# Exploring a nanobody interface with a DUF1330 protein

The target is a DUF1330 domain-containing protein from Xanthomonadaceae.

Target sequence: MSAYLIGNVEIHDEHTIDEYRRRALPLVEKFGGKAIVIDATPVYFEGNWIPRNMILLEFPSLSAIRSLLSSPEYAPLAAMRQSSAHTDLVAFGAD

Starting nanobody, numbered sequentially along the chain: QVQLQESGGGLVQAGGSLRLSCAASEHTSKIVALGWFRQAPGKEREFVAAISAYGDNTYYADSVKGRFTISRDNAKRTQYLQMSSLKPEDTAVYYCAAARLWLGLDSAGSWDYWGQGTQVTVSS

Modelled complex:
């Protein structure tokens, strides 16, 4: 029914990541997405993966996620995020 | 740390309109939802409306759908509730709220920050 974009964000420039969020979140909504949470500190139960600051975005489809991430509008924002944080992004859900 | 302050309440005749405002004290990049609740005498606080902090996704209680409109102006750090076709049943203290999580929005427990409330009284 839906698709989800999950991120682990390891921030090293707080000021720049705040500006990124201000610009990127409206664009997420333009592509049909919705921010469920953008600054979650995880609780660890098991395994070796130690995510730091997590995001969860909901989209109508994986295609919508691909459209956002490949869009010309997002490209400078991706650069801003990548300069301010290490990020791991994955998605799952309906096409 | 975020402080919310409502304004615009008052007395209005049934069928009338009123616009509530809610100002936030500071930038809140971690907030994902803005919203309104209300509490009538002797009743629990009930959900009225919510809007995305960054976009146009809105959600309304069935009792106000079609009559109330939630909006925001992020440059002014302000959200609004436009109330139309008011009924005596809409009489309540109205609270603005903000949340870091877009889940369970119809539950007051899911909201992290609250204003102090503004009275709306709808006369017959």
């Amino acid at each position: 029914m839906s698709a989800y974009l999950i991120g682990n964000v390891e921030i090293h420039d707080e000021h720049t990541i705040d500006e990124y969020r201000r610009r990127a979140l409206p664009l997420v909504e333009k592509f049909g997405g919705k921010a469920i949470v953008i600054d979650a500190t995880p609780v660890y139960f098991e395994g070796n993966w130690i995510p730091r600051n997590m995001i969860l975005l909901e989209f109508p489809s994986l295609s919508a996620i691909r459209s956002l991430l490949s869009s010309p509008e997002y490209a400078p924002l991706a650069a801003m995020r990548q300069s301010s944080a290490h990020t791991d992004l994955v998605a799952f859900g309906a096409d | 740390q975020v402080q919310l302050q409502e304004s615009g309440g008052g007395l209005v005749q049934a069928g009338g309109s009123l616009r509530l405002s809610c100002a936030a004290s500071e930038h809140t990049s971690k907030i994902v939802a803005l919203g309104w609740f209300r509490q009538a005498p002797g009743k629990e606080r009930e959900f009225v409306a919510a809007i995305s902090a960054y976009g146009d996704n809105t959600y309304y209680a069935d009792s106000v759908k079609g009559r109330f409109t939630i909006s925001r102006d992020n440059a002014k750090r302000t959200q609004y509730l436009q109330m139309s076709s008011l009924k005596p049943e809409d009489t309540a203290v109205y609270y603005c709220a903000a949340a870091r999580l877009w889940l369970g929005l119809d539950s007051a427990g899911s909201w992290d920050y609250w204003g102090q409330g503004t009275q709306v009284t709808v006369s017959s």

Nothing here was measured in a lab: all structures and binding effects are computational predictions.

## 1. Positions 52 and 54

Against the starting design, S to A at position 52 and Y to F at position 54 are predicted to make a poorer binder. In the binder's CDR2 loop, S52 hydrogen-bonds to target E29, while Y54 rests against L25 and P26 on a target helix. Each change removes a hydroxyl, and the candidate has no reliable docked position. The start remains the running best.

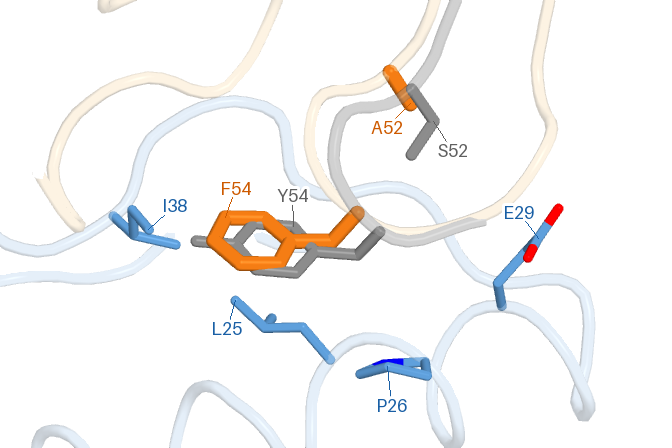
The changes at 52 and 54 near target L25, P26 and E29, with old side chains gray, new ones orange and target residues blue. Only one of the repeated predictions is pictured each time, with dashes for its possible hydrogen bonds; the text follows the consensus of the predictions, so the two can differ.

## 2. Positions 54 and 101

Y to F at position 54 and L to N at position 101 leave the nanobody a weaker predicted binder. L101, in CDR3, lies against I36 and V37 on a target strand, a greasy surface that may suit polar asparagine poorly. The binding geometry becomes uncertain, and either change could be responsible.

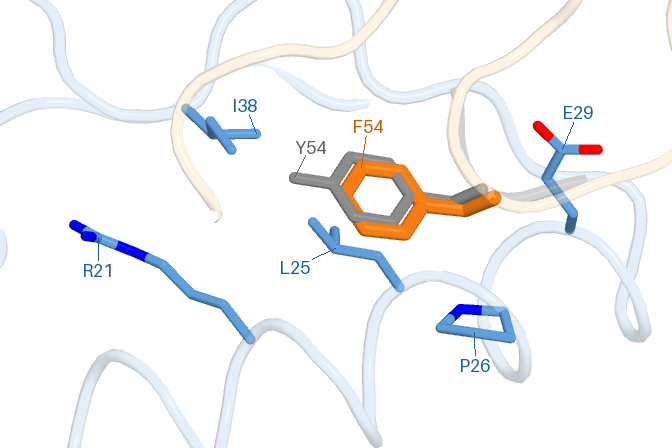
Y to F at 54, beside target L25, P26 and E29.

## 3. Positions 30, 32, 52 and 101

Here the changes are K to R at position 30, V to P at 32, S to T at 52 and L to Y at 101. Predicted binding is greatly diminished. In CDR1, K30 forms a salt bridge with target D39, and V32 touches target I38. Arginine keeps the charge and threonine the hydroxyl, but proline may distort the loop. No dependable complex emerges to test that idea.

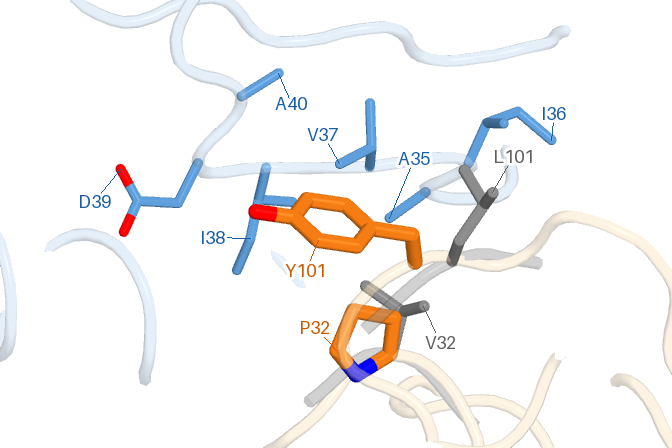
L to Y at 101 and V to P at 32, overlaid on the earlier pose near target I36, V37 and I38.

## 4. Positions 53 and 56

With A to P at position 53 and D to R at position 56, the target is expected to be held much more tightly. P53 reaches target L25, which alanine did not steadily touch. R56 keeps the backbone hydrogen bond to target E29 and now also lies against that residue. Proline may steady CDR2, while arginine replaces a negative charge near a glutamate with a positive one.

Binder Y54 also gains a backbone hydrogen bond to E29, and binder V32 and N57 meet target A35 and K34, respectively. The pair carries forward as the running best.

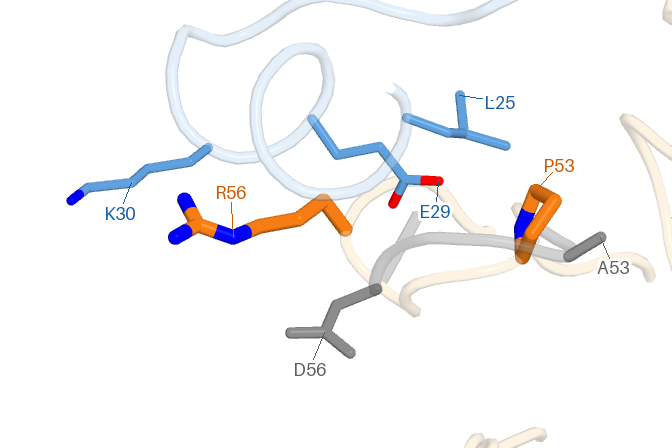
D to R at 56 and A to P at 53, with target L25, E29 and K30.

## 5. Positions 55 and 101

Against the running best, G to K at position 55 and L to T at position 101 are predicted to give a far poorer binder. The backbone of G55 hydrogen-bonds to target E29. Glycine allows turns that lysine finds difficult, so the loop may lose its shape, though no trustworthy pose is available to confirm this.

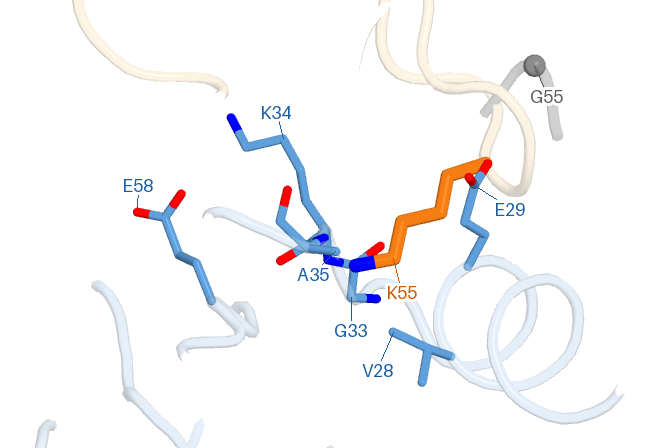
G to K at 55, overlaid on the earlier pose near target E29, G33 and K34.

## 6. Positions 53, 56, 101 and 102

P to S at position 53, R to D at 56, L to I at 101 and W to F at 102 leave a much weaker binder in the prediction. S53 loses target L25, and D56 brings a like charge close to target E29. I101 keeps only V37 of leucine's partners. F102 preserves tryptophan's contacts with target K34 and I36, including a backbone-to-backbone hydrogen bond with I36.

Binder Y54 trades target P26 for A35, and H27 loses target R22, suggesting a shifted fit.

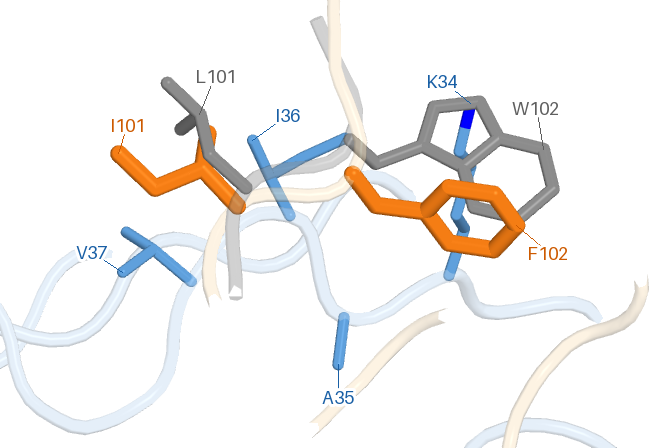
W to F at 102 and L to I at 101, along target K34 to V37.

## 7. Positions 29, 53, 54 and 56

This candidate has S to D at position 29, P to H at 53, Y to D at 54 and R to G at 56. Modelled binding drops sharply. Binder S29 hydrogen-bonds to target D18 and touches R21. The new aspartates could be repelled by target D18 and E29, and the tyrosine ring covering L25 and P26 is gone. The nanobody finds no clear placement.

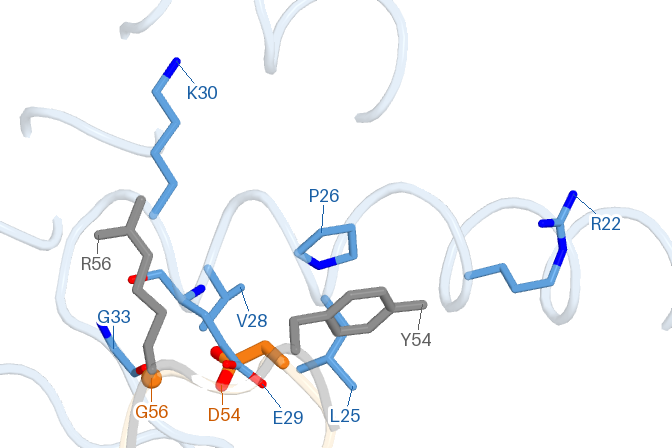
Y to D at 54 and R to G at 56, overlaid on the earlier pose near target L25, P26 and E29.

## 8. Positions 29, 52, 54 and 101

Should S to T at position 29, S to L at 52, Y to L at 54 and L to Y at 101 be adopted, the predicted hold will be far weaker. Leucine's side chain can reproduce neither the hydrogen bond from S52 to target E29 nor that from Y54 to the backbone of target R22. With the docking unresolved, those losses are only plausible causes.

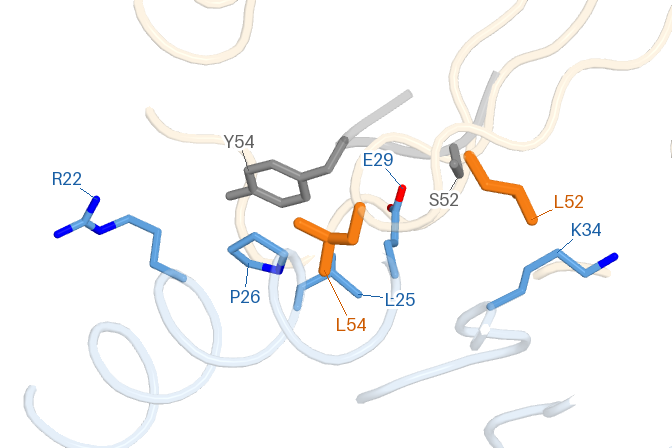
Leucines at 54 and 52, overlaid on the earlier pose near target R22, L25 and E29.

## 9. Positions 29, 54, 56 and 57

S to N at position 29, Y to E at 54, R to Y at 56 and N to F at 57 are predicted to make a far poorer binder than the running best. Adding an acid and removing a base near target E29 seems unfavorable. No credible pose shows whether F57 keeps asparagine's contact with target K34.

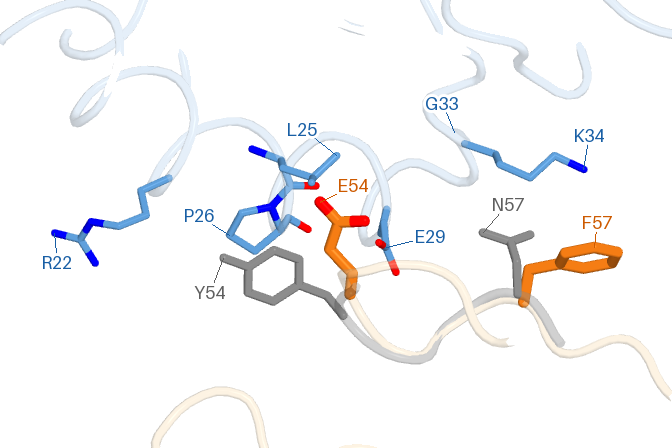
N to F at 57 and Y to E at 54, overlaid on the earlier pose near target L25, E29 and K34.

## 10. Positions 52, 57, 101 and 102

S to D at position 52, N to Q at 57, L to S at 101 and W to Y at 102 leave the computed binding much weaker. Aspartate replaces a hydrogen-bond partner of target E29 with a like charge, while CDR3 offers less nonpolar surface to target I36. Both may matter, but the complex is too uncertain to say.

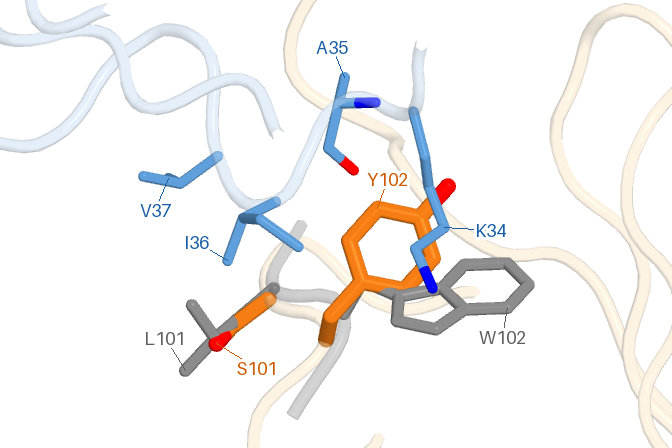
W to Y at 102 and L to S at 101, overlaid on the earlier pose along target K34 to V37.

## 11. Positions 29 and 54

Next come S to E at position 29 and Y to R at position 54. Predicted binding is strongly reduced, with no settled pose. Glutamate may be unwelcome beside target D18. Arginine could complement target E29, but may be a poor substitute for a ring lying over L25 and P26.

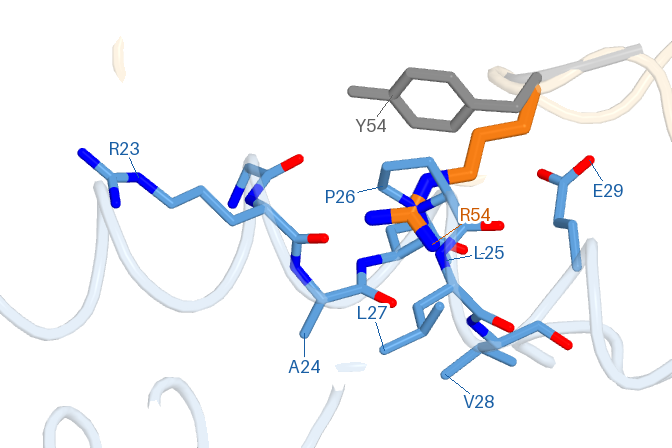
Y to R at 54, overlaid on the earlier pose along target R22 to E29.

## 12. Positions 27, 32, 52 and 53

With H to E at position 27, V to I at 32, S to Y at 52 and P to R at 53, the target is expected to be held more weakly. I32 adds target I36 to valine's partners. Y52 leaves target E29 for K34 and A35, hydrogen-bonding to the A35 backbone.

However, E27 only grazes histidine's partner, target R22, and R53 loses target L25. Binder Y54 and G55 lose their backbone hydrogen bonds to E29. Gains on the strand apparently fail to offset losses on the helix.

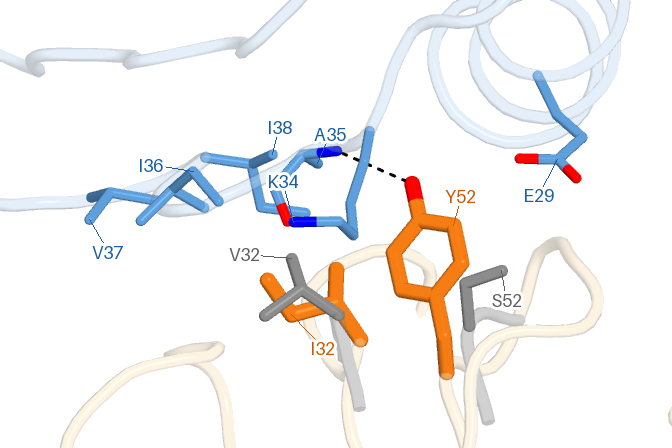
V to I at 32 and S to Y at 52, near target E29 and K34 to I38.

## 13. Positions 56 and 102

Against the running best, R to D at position 56 and W to F at position 102 give a far poorer predicted binder. D56 keeps its backbone bond to target E29 but no longer lies against it. F102 retains tryptophan's partners, while binder L101 slips off target V37. This pair, also present in candidate 6, is enough for a large loss, perhaps through charge repulsion, the smaller ring or both.

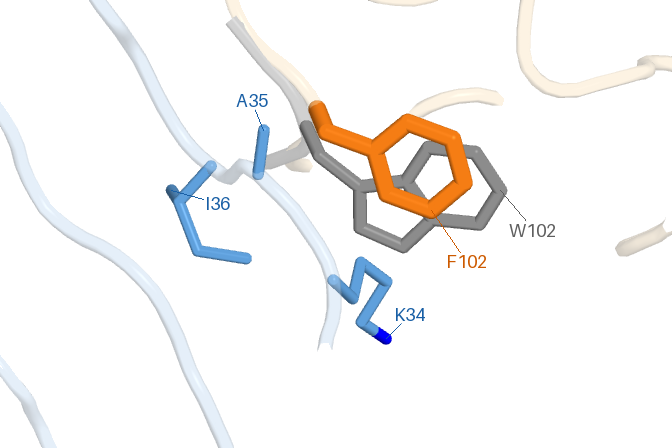
W to F at 102, beside target K34, A35 and I36.

## 14. Positions 52, 53, 56 and 57

S to N at position 52, P to E at 53, R to Y at 56 and N to Y at 57 leave a much weaker modelled binder. Glutamate replaces the proline touching nonpolar target L25, and the positive charge near target E29 disappears. This heavily altered CDR2 yields no convincing arrangement on the target.

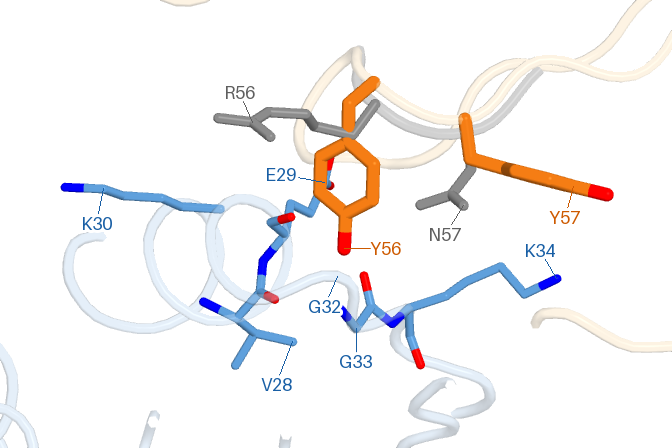
Tyrosines at 56 and 57, overlaid on the earlier pose near target E29, K30 and K34.

## 15. Positions 56 and 103

Here R to W at position 56 is paired with L to F at position 103. Predicted binding is diminished. W56 keeps arginine's contacts with target E29 and reaches target K30, but carries no charge. F103 loses leucine's contact with target I36. In CDR1, H27 parts from target R22 and S29 loses its bond to target D18, so the cost may be spread across the interface.

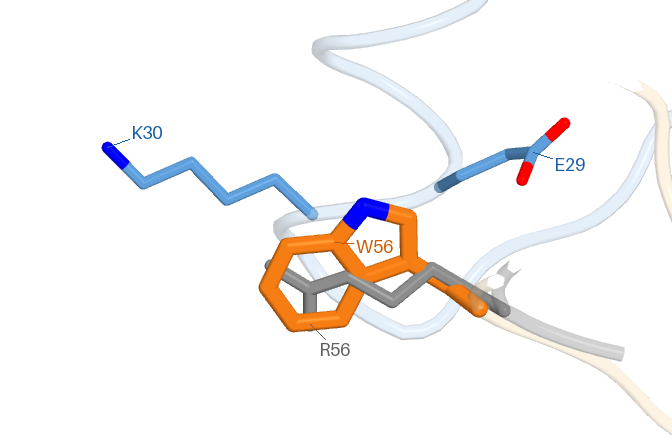
R to W at 56, beside target E29 and K30.

## 16. Positions 30 and 57

Should K to T at position 30 and N to H at position 57 be adopted, the target is predicted to be held more tightly. T30 still touches target D39, though the salt bridge is gone. H57 keeps target K34 and adds G33, hydrogen-bonding to its backbone. Binder R56 gains hydrogen bonds to the backbones of target E29 and K30.

A better-seated CDR2 may outweigh the lost salt bridge. This becomes the running best.

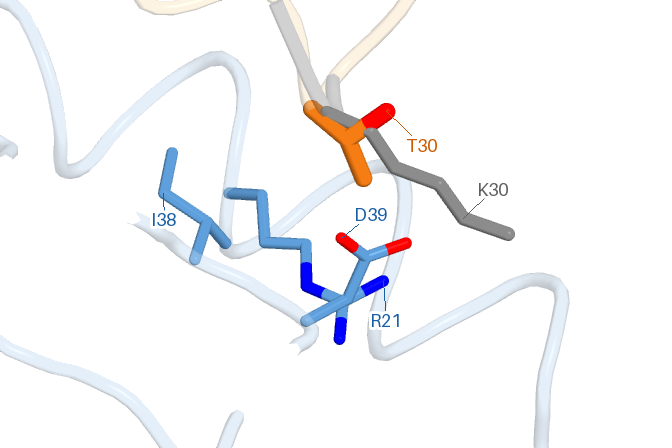
K to T at 30, near target R21, I38 and D39.

## 17. Positions 57, 101, 103 and 104

H to F at position 57, L to A at 101, L to I at 103 and G to R at 104 are predicted to improve on the running best. F57 stays against target G33 and K34 without histidine's hydrogen bond. A101 loses target V37 and only brushes I36, which I103 still contacts. R104, like the glycine before it, has no lasting target partner. Binder T30 gains target R21.

These contacts do not readily explain the improvement, but they suggest leucine is dispensable at 101. All four changes carry forward.

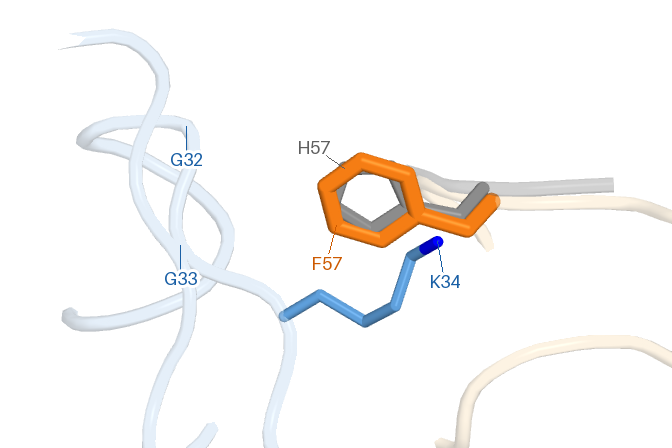
H to F at 57, beside target G32, G33 and K34.

## 18. Positions 27, 54, 56 and 57

H to F at position 27, Y to G at 54, R to H at 56 and F to L at 57 leave a much weaker predicted binder. Glycine removes the ring over target L25 and P26, and histidine probably cannot match arginine's reach to the backbones of target E29 and K30. No reliable pose remains, and the running best stands.

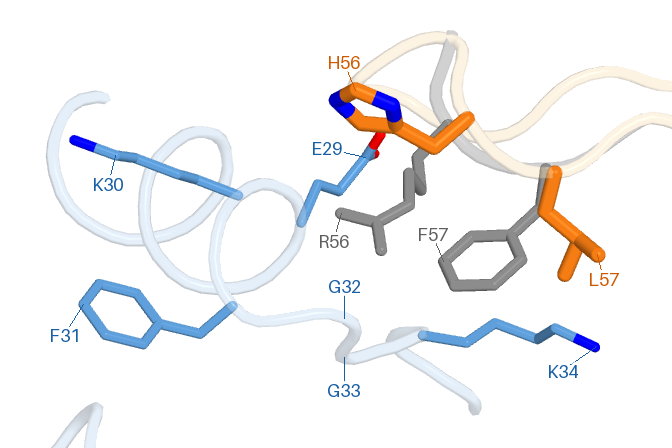
R to H at 56 and F to L at 57, overlaid on the earlier pose along target E29 to K34.

## What this target wants

Candidate 17 is the best overall, combining the changes from candidates 4, 16 and 17. It has a confidently modelled interface and is predicted to bind far better than the start.

Final sequence: QVQLQESGGGLVQAGGSLRLSCAASEHTSTIVALGWFRQAPGKEREFVAAISPYGRFTYYADSVKGRFTISRDNAKRTQYLQMSSLKPEDTAVYYCAAARAWIRLDSAGSWDYWGQGTQVTVSS

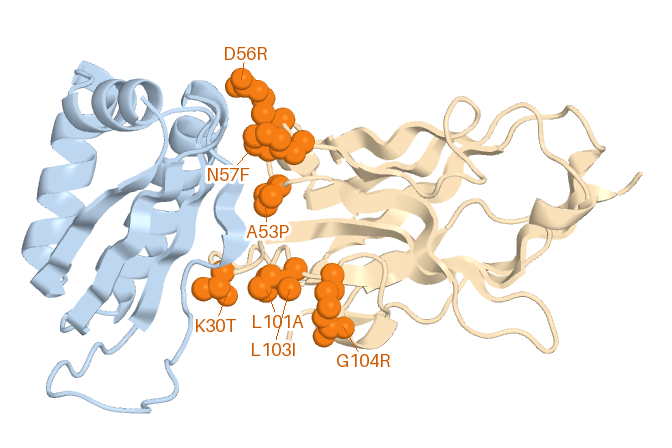
The final complex, with the target pale blue, the binder pale orange and side chains that differ from the start as orange spheres.

The predictions favor a CDR2 fitted closely around target E29. That means a small hydrogen-bonding serine at 52, glycine at 55 and a long, positive arginine at 56, with the backbone of 54 to 56 also bonding to E29. Proline at 53 and tyrosine at 54 cover the helix at L25 and P26. A ring at 57, histidine or phenylalanine, fits against target G33 and K34.

Along the target strand, they favor tryptophan at 102, whose backbone pairs with I36, and an aliphatic side chain at 103. Alanine can suffice at 101. In CDR1, H27, S29 and T30 meet the helix around target D18, R21 and R22, while V32 supplies a nonpolar contact with target A35 and I38. Target D39 forms a salt bridge with binder R100 in the final design.

The predictions argue against acidic residues in CDR2 or at position 29, and against giving up CDR2's bonds to E29 for contacts elsewhere. Every candidate that replaces Y54 or R56 fares worse. Because changes always come in groups, these preferences are inferences from combinations, and none is established for a single residue.